# Side-chain swaps in a nanobody against a Nocardioides DUF1697 protein

The target was a DUF1697 domain-containing protein from Nocardioides, possibly a single domain of it.

Target sequence: MSRTTQRYVALLRGINVGGNNKIVMKELAEAFRQAGYADVSTYINSGNLFFSADAPPTPEAVEAVIAEAFGLDIAVLIRSRDEIAEVIERAPKELDDPAVRPDVWFLRPSLSPESALAAMPEPHPEVDRIWTGPGVLYTTRVAELASKSRLTKAVGTKVYKEMSVRNWNTTRKLLALLTTP

Starting nanobody, numbered sequentially like the target: QVQLQESGGGLEQAGDSLRLSCAASGLTLSDEDMGWFRQAPGKEREFVAYISSNGRKTYYTNSVKGRFTISRDNAKNTVYLQMNSLKPEDTAVYYCARYNGLSDPDDEDNYDYWGQGTQVTVSS

Predicted starting complex, target first:
């Protein structure tokens, strides 16, 4: 009863960006299968790795497989199906507005949503909105004004290293992929 | 109304060169980060190249590095993809798009305006 197999996603941080941290998704999946992970699949080059387990592995265990296979130190965040479902259920309705560009900022456990919010750049009053959520921040940028967004100033900061960002469409796709074996 | 229009596609031999253009209306490209994607028959659309608004940052998928160059011409409101040393595997419909993301420039979900595409065919 307490040992029900569940699906998890590991969110890899900062792979395949700017010619750095190059990882082929097919090779990533194979490395994890060879390390004994069950029902492994991936989704898109930003690095969403899915697997089934009786309990979530530690981030360190997942990072060690990547280091051994690719020689790279890649930070990961791990979420269960139920955790992703909660993120989606508690999302502000504004993320569904076609006039905005919505993102979900997944936080490492050491970074509370309140601390993350406090460390974010001051949002542009006409363009940006930010909300806290369960282990995440939600953001929107008005689509037609997104070039004026101040949220991109977070990229490259120390607090950003404690985050993995996925857009809203990707976040909803994660749940669909976590629901199928 | 924003419109992106690719041009310059055609039939080429392996080893040839070709330059694609992406012209914009309703959008000032010098203020925008832009990308090129391609879609081969029966495959998913894949990232090719990205250029930042000031031109200082460019990124390329590995299979095109050293062969393809993305550039911009602010006077013509146009972005280019110079494609050298063409290979049969470069055969695809090529799309330009405006980057509107916060991070990963190779994630197509971070692009909001897309052109109609231009066909490039490379025979061996």
């Amino acid at each position: 009863m307490s040992r029900t197999t569940q699906r998890y996603v590991a969110l890899l941080r900062g792979i395949n960006v700017g010619g750095n941290n190059k990882i082929v998704m097919k090779e990533l999946a194979e490395a994890f299968r060879q390390a004994g992970y069950a029902d492994v699949s991936t989704y898109i080059n930003s690095g969403n790795l899915f697997f089934s387990a009786d309990a979530p592995p530690t981030p360190e265990a997942v990072e060690a497989v990547i280091a051994e296979a690719f020689g790279l130190d890649i930070a990961v965040l791990i979420r269960s199906r139920d955790e992703i479902a909660e993120v989606i259920e508690r999302a502000p309705k504004e993320l569904d507005d076609p006039a905005v560009r919505p993102d979900v900022w997944f936080l490492r456990p050491s970074l509370s949503p309140e601390s993350a919010l406090a460390a974010m750049p001051e949002p542009h009053p006409e363009v940006d909105r930010i909300w806290t959520g369960p282990g995440v921040l939600y953001t929107t940028r008005v689509a037609e004004l997104a070039s004026k967004s101040r949220l991109t100033k977070a990229v490259g900061t120390k607090v950003y290293k404690e985050m993995s960002v996925r857009n809203w469409n990707t976040t909803r796709k994660l749940l669909a992929l976590l629901t199928t074996p | 109304q924003v419109q992106l229009q690719e041009s310059g596609g055609g039939l080429e031999q392996a080893g040839d060169s070709l330059r694609l253009s992406c012209a914009a209306s309703g959008l000032t490209l010098s203020d925008e980060d832009m990308g090129w994607f391609r879609q081969a028959p029966g495959k998913e659309r894949e990232f090719v190249a990205y250029i930042s608004s000031n031109g200082r940052k460019t990124y390329y998928t590995n299979s095109v590095k050293g062969r393809f160059t993305i550039s911009r011409d602010n006077a013509k409101n146009t972005v280019y993809l110079q494609m050298n040393s063409l290979k049969p595997e470069d055969t695809a419909v090529y799309y330009c798009a405006r980057y509107n993301g916060l991070s990963d420039p190779d994630d197509e979900d971070n692009y909001d305006y897309w052109g109609q595409g231009t066909q490039v065919t490379v025979s061996s």

All structures and effects below are a structural model's predictions, plausible but never checked by experiment.

## The CDR3 loop

The first mutant changed the binder's Asp107 to Asn. The model could not place the starting design reliably, so the old residue had no known partners. The mutant scored level with the start and was equally hard to place, so the start remained the working design.

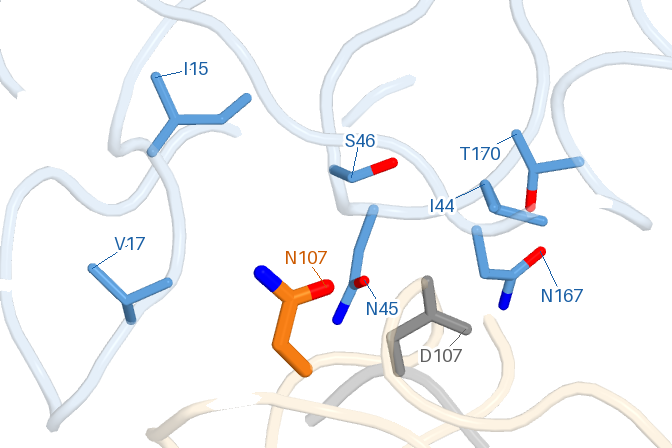
Asp107 to Asn near target Ile44, Asn167 and Thr170, with the old side chain gray, the new one orange and target residues blue. Each close-up shows one of several predicted models, with close polar atoms joined by dashes; the description keeps to bonds found in a majority of the models.

Binder Gly101 to Glu altered another position with no established contacts. It came out behind in the prediction. With neither version docked convincingly, contacts could not explain why.

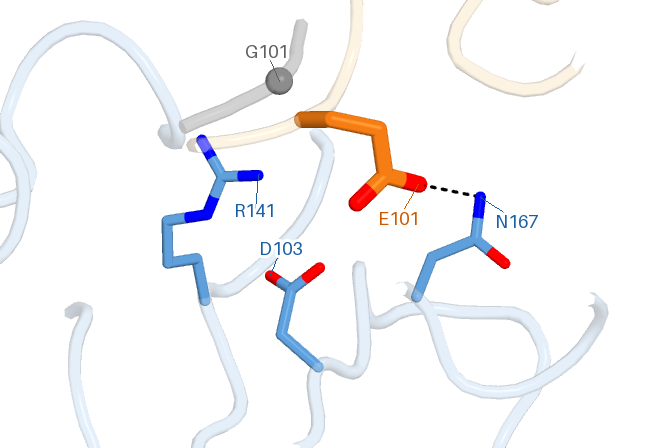
Gly101 to Glu, with target Asp103, Arg141 and Asn167.

Changing the same Gly101 to Thr scored about even with the working design. Placement stayed uncertain, but the result suggested that glycine was not indispensable at this stage.

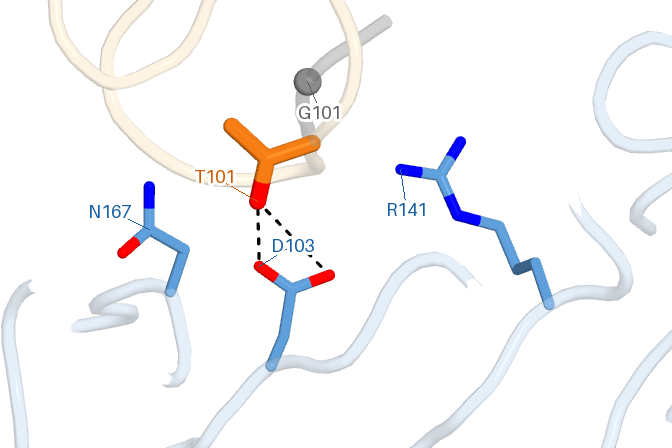
Gly101 to Thr, with target Asp103, Arg141 and Asn167.

Next came binder Pro105 to Phe, again with no known partners for the old residue. This mutant scored above the start and became the working design. The model now settled on a binding mode, with Phe105 against Val17 in a target loop. The aromatic ring probably supplied useful hydrophobic contact, though removing proline may also have freed CDR3 to fit.

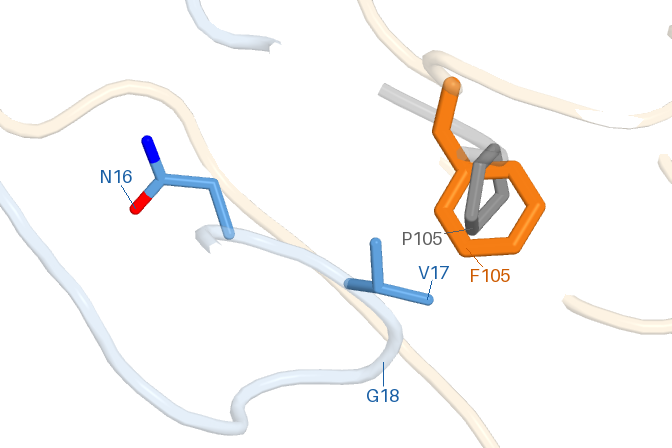
Pro105 to Phe, with target Asn16, Val17 and Gly18.

## Around target Asn45 and Arg141

Binder Asp106, which lay against target Asn45 and hydrogen-bonded to its side chain and backbone, was changed to Glu. The mutant scored below the working design. Its docking became unreliable. Since the charge was unchanged, the extra methylene may have carried the carboxylate past its partners.

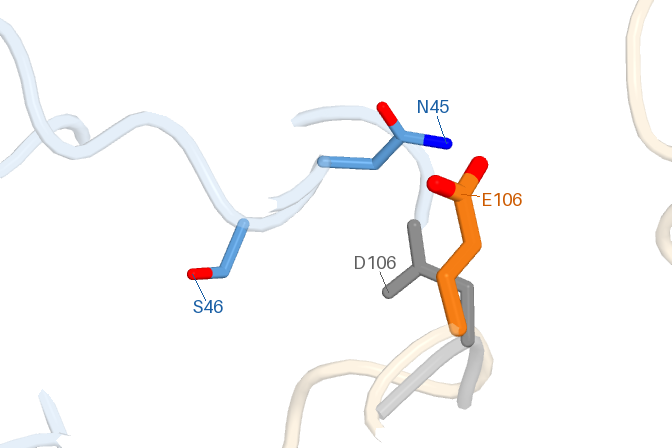
Asp106 to Glu, laid onto the working design's pose, with target Asn45 and Ser46.

Asp106 to Thr put a hydroxyl at that same Asn45 contact. The prediction was essentially a tie, and Asp stayed. Thr kept the packing and side-chain hydrogen bond but lost the backbone bond. Elsewhere, binder Leu102 gained a backbone hydrogen bond to target Tyr160, while binder Asp104 and Phe105 met target Asn45 and Asn16, respectively. Short polar reach seemed to matter more at 106 than charge.

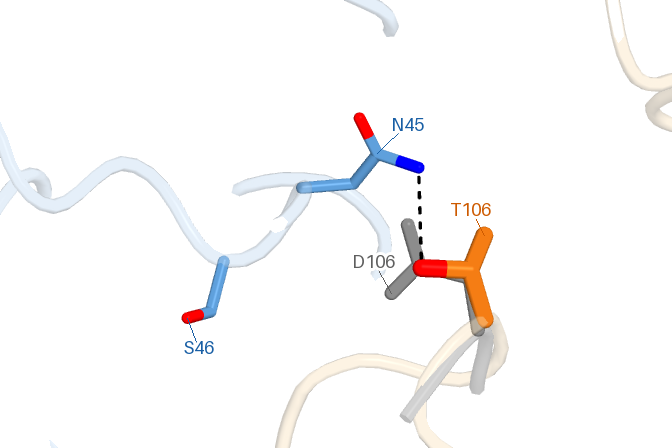
Asp106 to Thr, with target Asn45 and Ser46.

At the base of CDR3, Arg98 only grazed target Ala143. Swapping it to Pro left the mutant behind in the prediction. The model lost confidence in the complex, which so faint a contact hardly explains. Proline may have distorted the start of the loop.

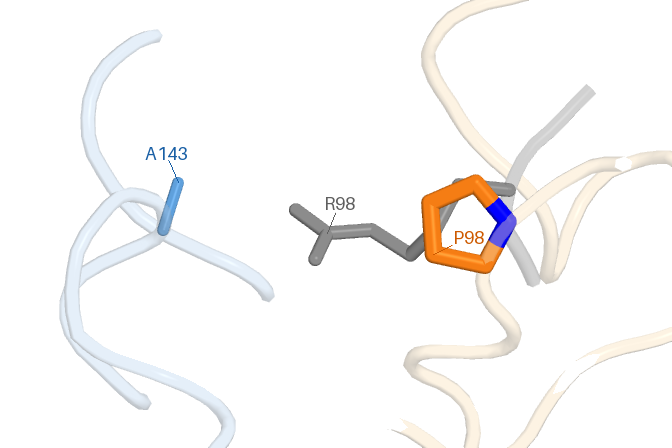
Arg98 to Pro, with target Ala143.

One mutant combined binder Leu102 to Ile with Asp109 to Gly. Leu102 had nestled among target Asp103, Trp105, Arg141 and Thr152. Asp109 had touched and hydrogen-bonded to target Asn169, with a backbone bond to target Arg101. The pair scored on a par with the working design and was not kept.

The nanobody shifted, with Ile102 trading target Asp103 for Leu151 and the Gly109 backbone bonding to target Ser46 and Asn167. Binder Asn100 and Asp107 lost their bonds to target Arg141 and Asn167, respectively. Gains and losses apparently balanced.

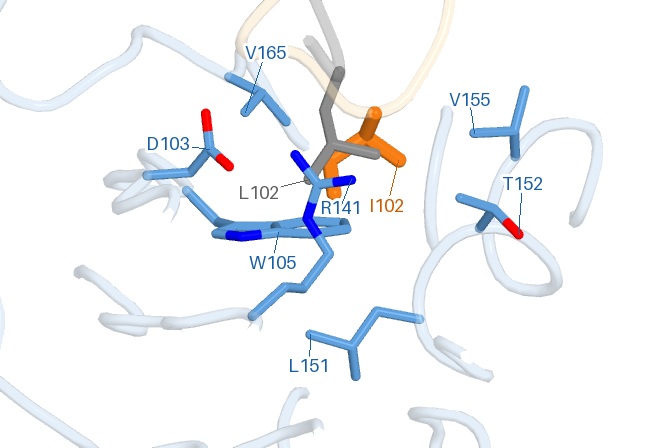
Leu102 to Ile, with target Asp103, Trp105, Arg141, Leu151 and Thr152.

Another paired binder Gly101 to Asn with Asp106 to Ala. The glycine had just brushed target Arg141, while the aspartate held target Asn45. This mutant scored far below the working design. No dependable binding mode remained. Alanine cannot make the side-chain hydrogen bonds that Asp and Thr offered, but Asn101 could also have been responsible.

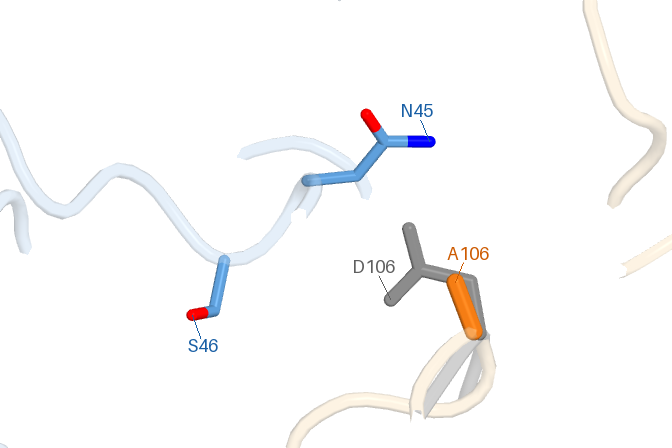
Asp106 to Ala, laid onto the working design's pose, with target Asn45 and Ser46.

Binder Asn100 rested on target Arg101 and made a backbone hydrogen bond to Arg141. Changing it to Asp came out behind. The docking turned uncertain, even though an acid beside arginines looks attractive. Perhaps the amide helped shape a loop already rich in acids.

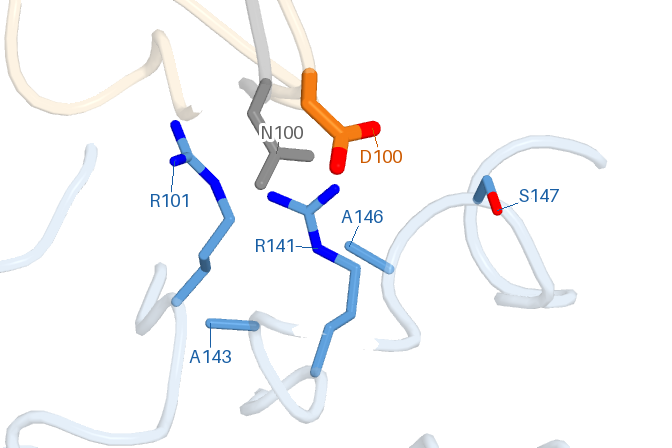
Asn100 to Asp, with target Arg101 and Arg141.

Asn100 to Gly was then combined with Leu102 to Ile, altering the binder's contact with target Arg101 and its fit beside target Trp105. The result scored below the working design. Again the model could not position it securely. Ile102 had been tolerated alongside Gly109, which cast suspicion on losing Asn100, but neither swap was isolated.

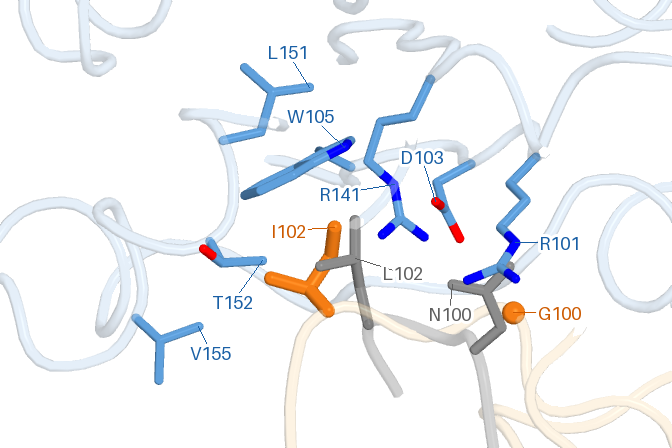
Asn100 to Gly and Leu102 to Ile, with target Arg101, Asp103, Trp105 and Arg141.

## The surface from target Ser46 to Asn169

Binder Asp104, which touched and hydrogen-bonded to target Ser46, was swapped to Leu. This mutant came out far ahead in the prediction and became the working design, keeping Phe105.

Leu104 lay against target Ile44, Ser46 and Arg166. The binder also gained a backbone bond from Leu102 to target Tyr160, and contacts from Asn62 to target Val24 and Asp106 to target Ile44. Leucine has a shape like aspartate's but is much easier to strip of water, so it probably suited isoleucine and the aliphatic stem of arginine better.

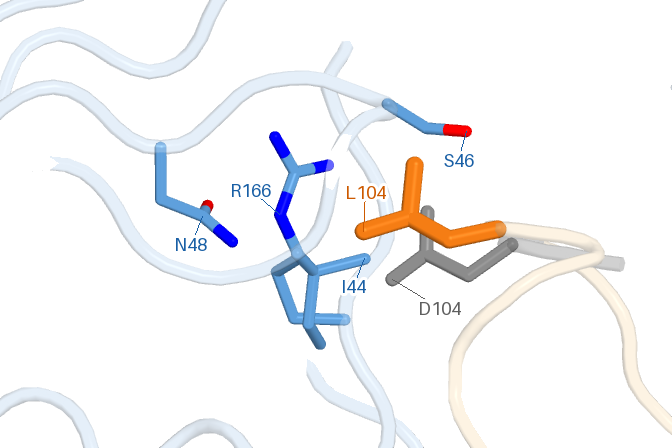
Asp104 to Leu, with target Ile44, Ser46 and Arg166.

Next door, binder Ser103 sat against Val165 on a target strand. Ser103 to Asp scored much the same as the working design, so Ser stayed. The new aspartate kept that contact, hydrogen-bonded to the Val165 backbone and formed a salt bridge with target Arg166. The cost of desolvating its charge may have cancelled those gains.

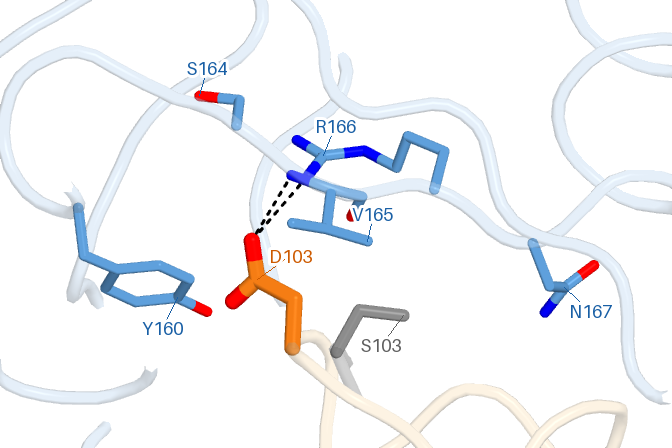
Ser103 to Asp, with target Val165 and Arg166.

Binder Asp109 to Pro replaced a residue that leaned on target Asn169 and bonded through its backbone to target Arg101. The mutant fell far behind in the prediction. It had no trustworthy placement. Glycine had been tolerated here in a double mutant, so proline's rigid backbone was a likelier cause than the missing acid.

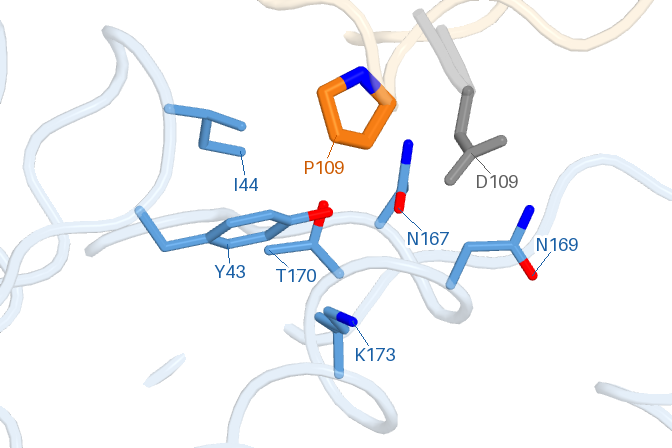
Asp109 to Pro, with target Asn167, Asn169 and Lys173.

## CDR1 and CDR2

Binder Glu32 to Tyr in CDR1 was made together with Tyr59 to His in CDR2. Glu32 had no consistent partner, and Tyr59 touched target Asn16. The double mutant scored above the working design, and both swaps were carried forward.

Tyr32 only skimmed target Ser147. His59 settled against target Val17 and Gly18 and hydrogen-bonded to the Gly18 backbone, while binder Asn62 left target Val24. The smaller polar ring plausibly fitted this loop better, though neither swap can take the credit alone.

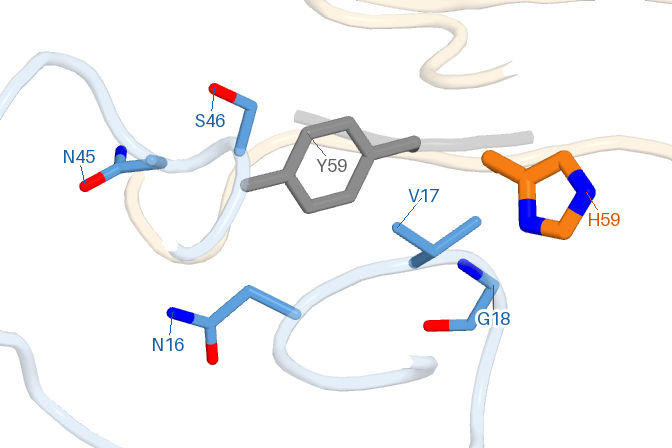
Tyr59 to His, with target Asn16, Val17 and Gly18.

## CDR3 along target Val165 to Thr170

Binder Ser103, by now hydrogen-bonded to the backbone of target Val165 as well as touching it, was changed to Thr. The mutant scored far below the working design. Thr still touched Val165, but the hydrogen bond vanished, as did the one from binder Leu102 to target Tyr160. Since Asp had fitted, the likely problem was threonine's branch right beside the backbone.

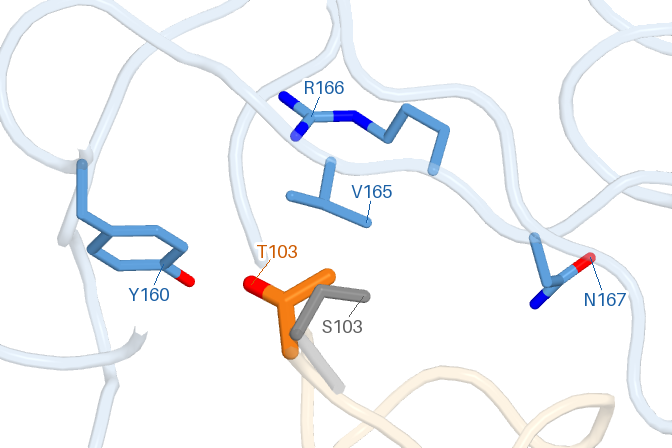
Ser103 to Thr, with target Tyr160 and Val165.

Binder Asp107 lay against target Ile44 and hydrogen-bonded to target Asn167 and Thr170. With Asp107 to Ser, the prediction put the mutant far behind. The model could no longer dock it with confidence. Serine was probably too short to bridge those partners. The similarly sized Asn had made no difference earlier, but in a design without a settled interface.

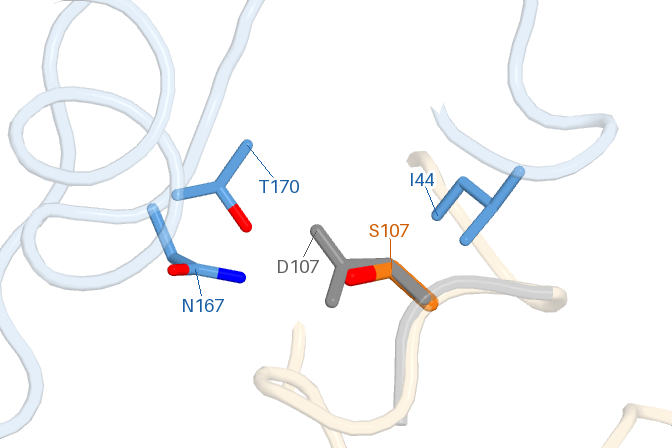
Asp107 to Ser, laid onto the working design's pose, with target Ile44, Asn167 and Thr170.

## What this target wants

The best design carried Glu32 to Tyr, Tyr59 to His, Asp104 to Leu and Pro105 to Phe. It scored far above the start, although its predicted interface was only moderately confident.

Final sequence: QVQLQESGGGLEQAGDSLRLSCAASGLTLSDYDMGWFRQAPGKEREFVAYISSNGRKTHYTNSVKGRFTISRDNAKNTVYLQMNSLKPEDTAVYYCARYNGLSLFDDEDNYDYWGQGTQVTVSS

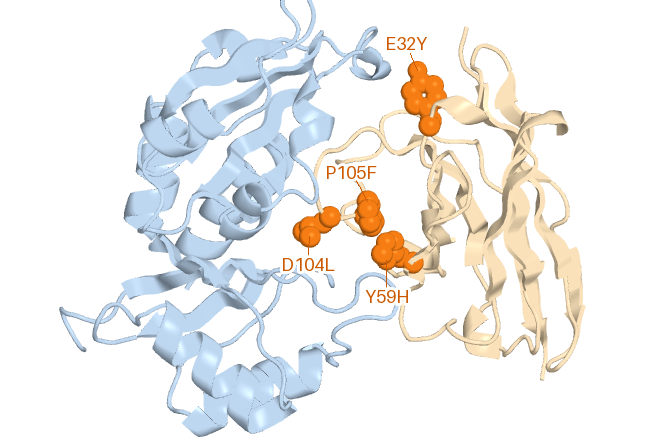
The final complex, with the target pale blue, the binder pale orange and side chains that differ from the start as orange spheres.

The predictions favored an interface carried mainly by CDR3, with aliphatic side chains at binder 102, beside target Trp105, and at 104, against target Ser46 and Arg166. They also favored Phe over Pro at 105, although its Val17 contact did not persist in the final model. His59 covered that target loop instead, having arrived together with Tyr32.

Around these, the model preferred compact polar residues on the binder: Asn100 by target Arg141, Ser or Asp at 103 by target Val165, Asp or Thr at 106 by target Asn45, and Asp107 bridging target Asn167 and Thr170. In the final model, binder Asp109 also formed a salt bridge with target Lys173, and binder Asn110 bonded to target Asn167.

The predictions argued against Pro at binder 98 or 109, Asp at 100, Glu at 101 or 106, Thr at 103 and Ser at 107. Added charge brought no predicted gain, even when it made a salt bridge.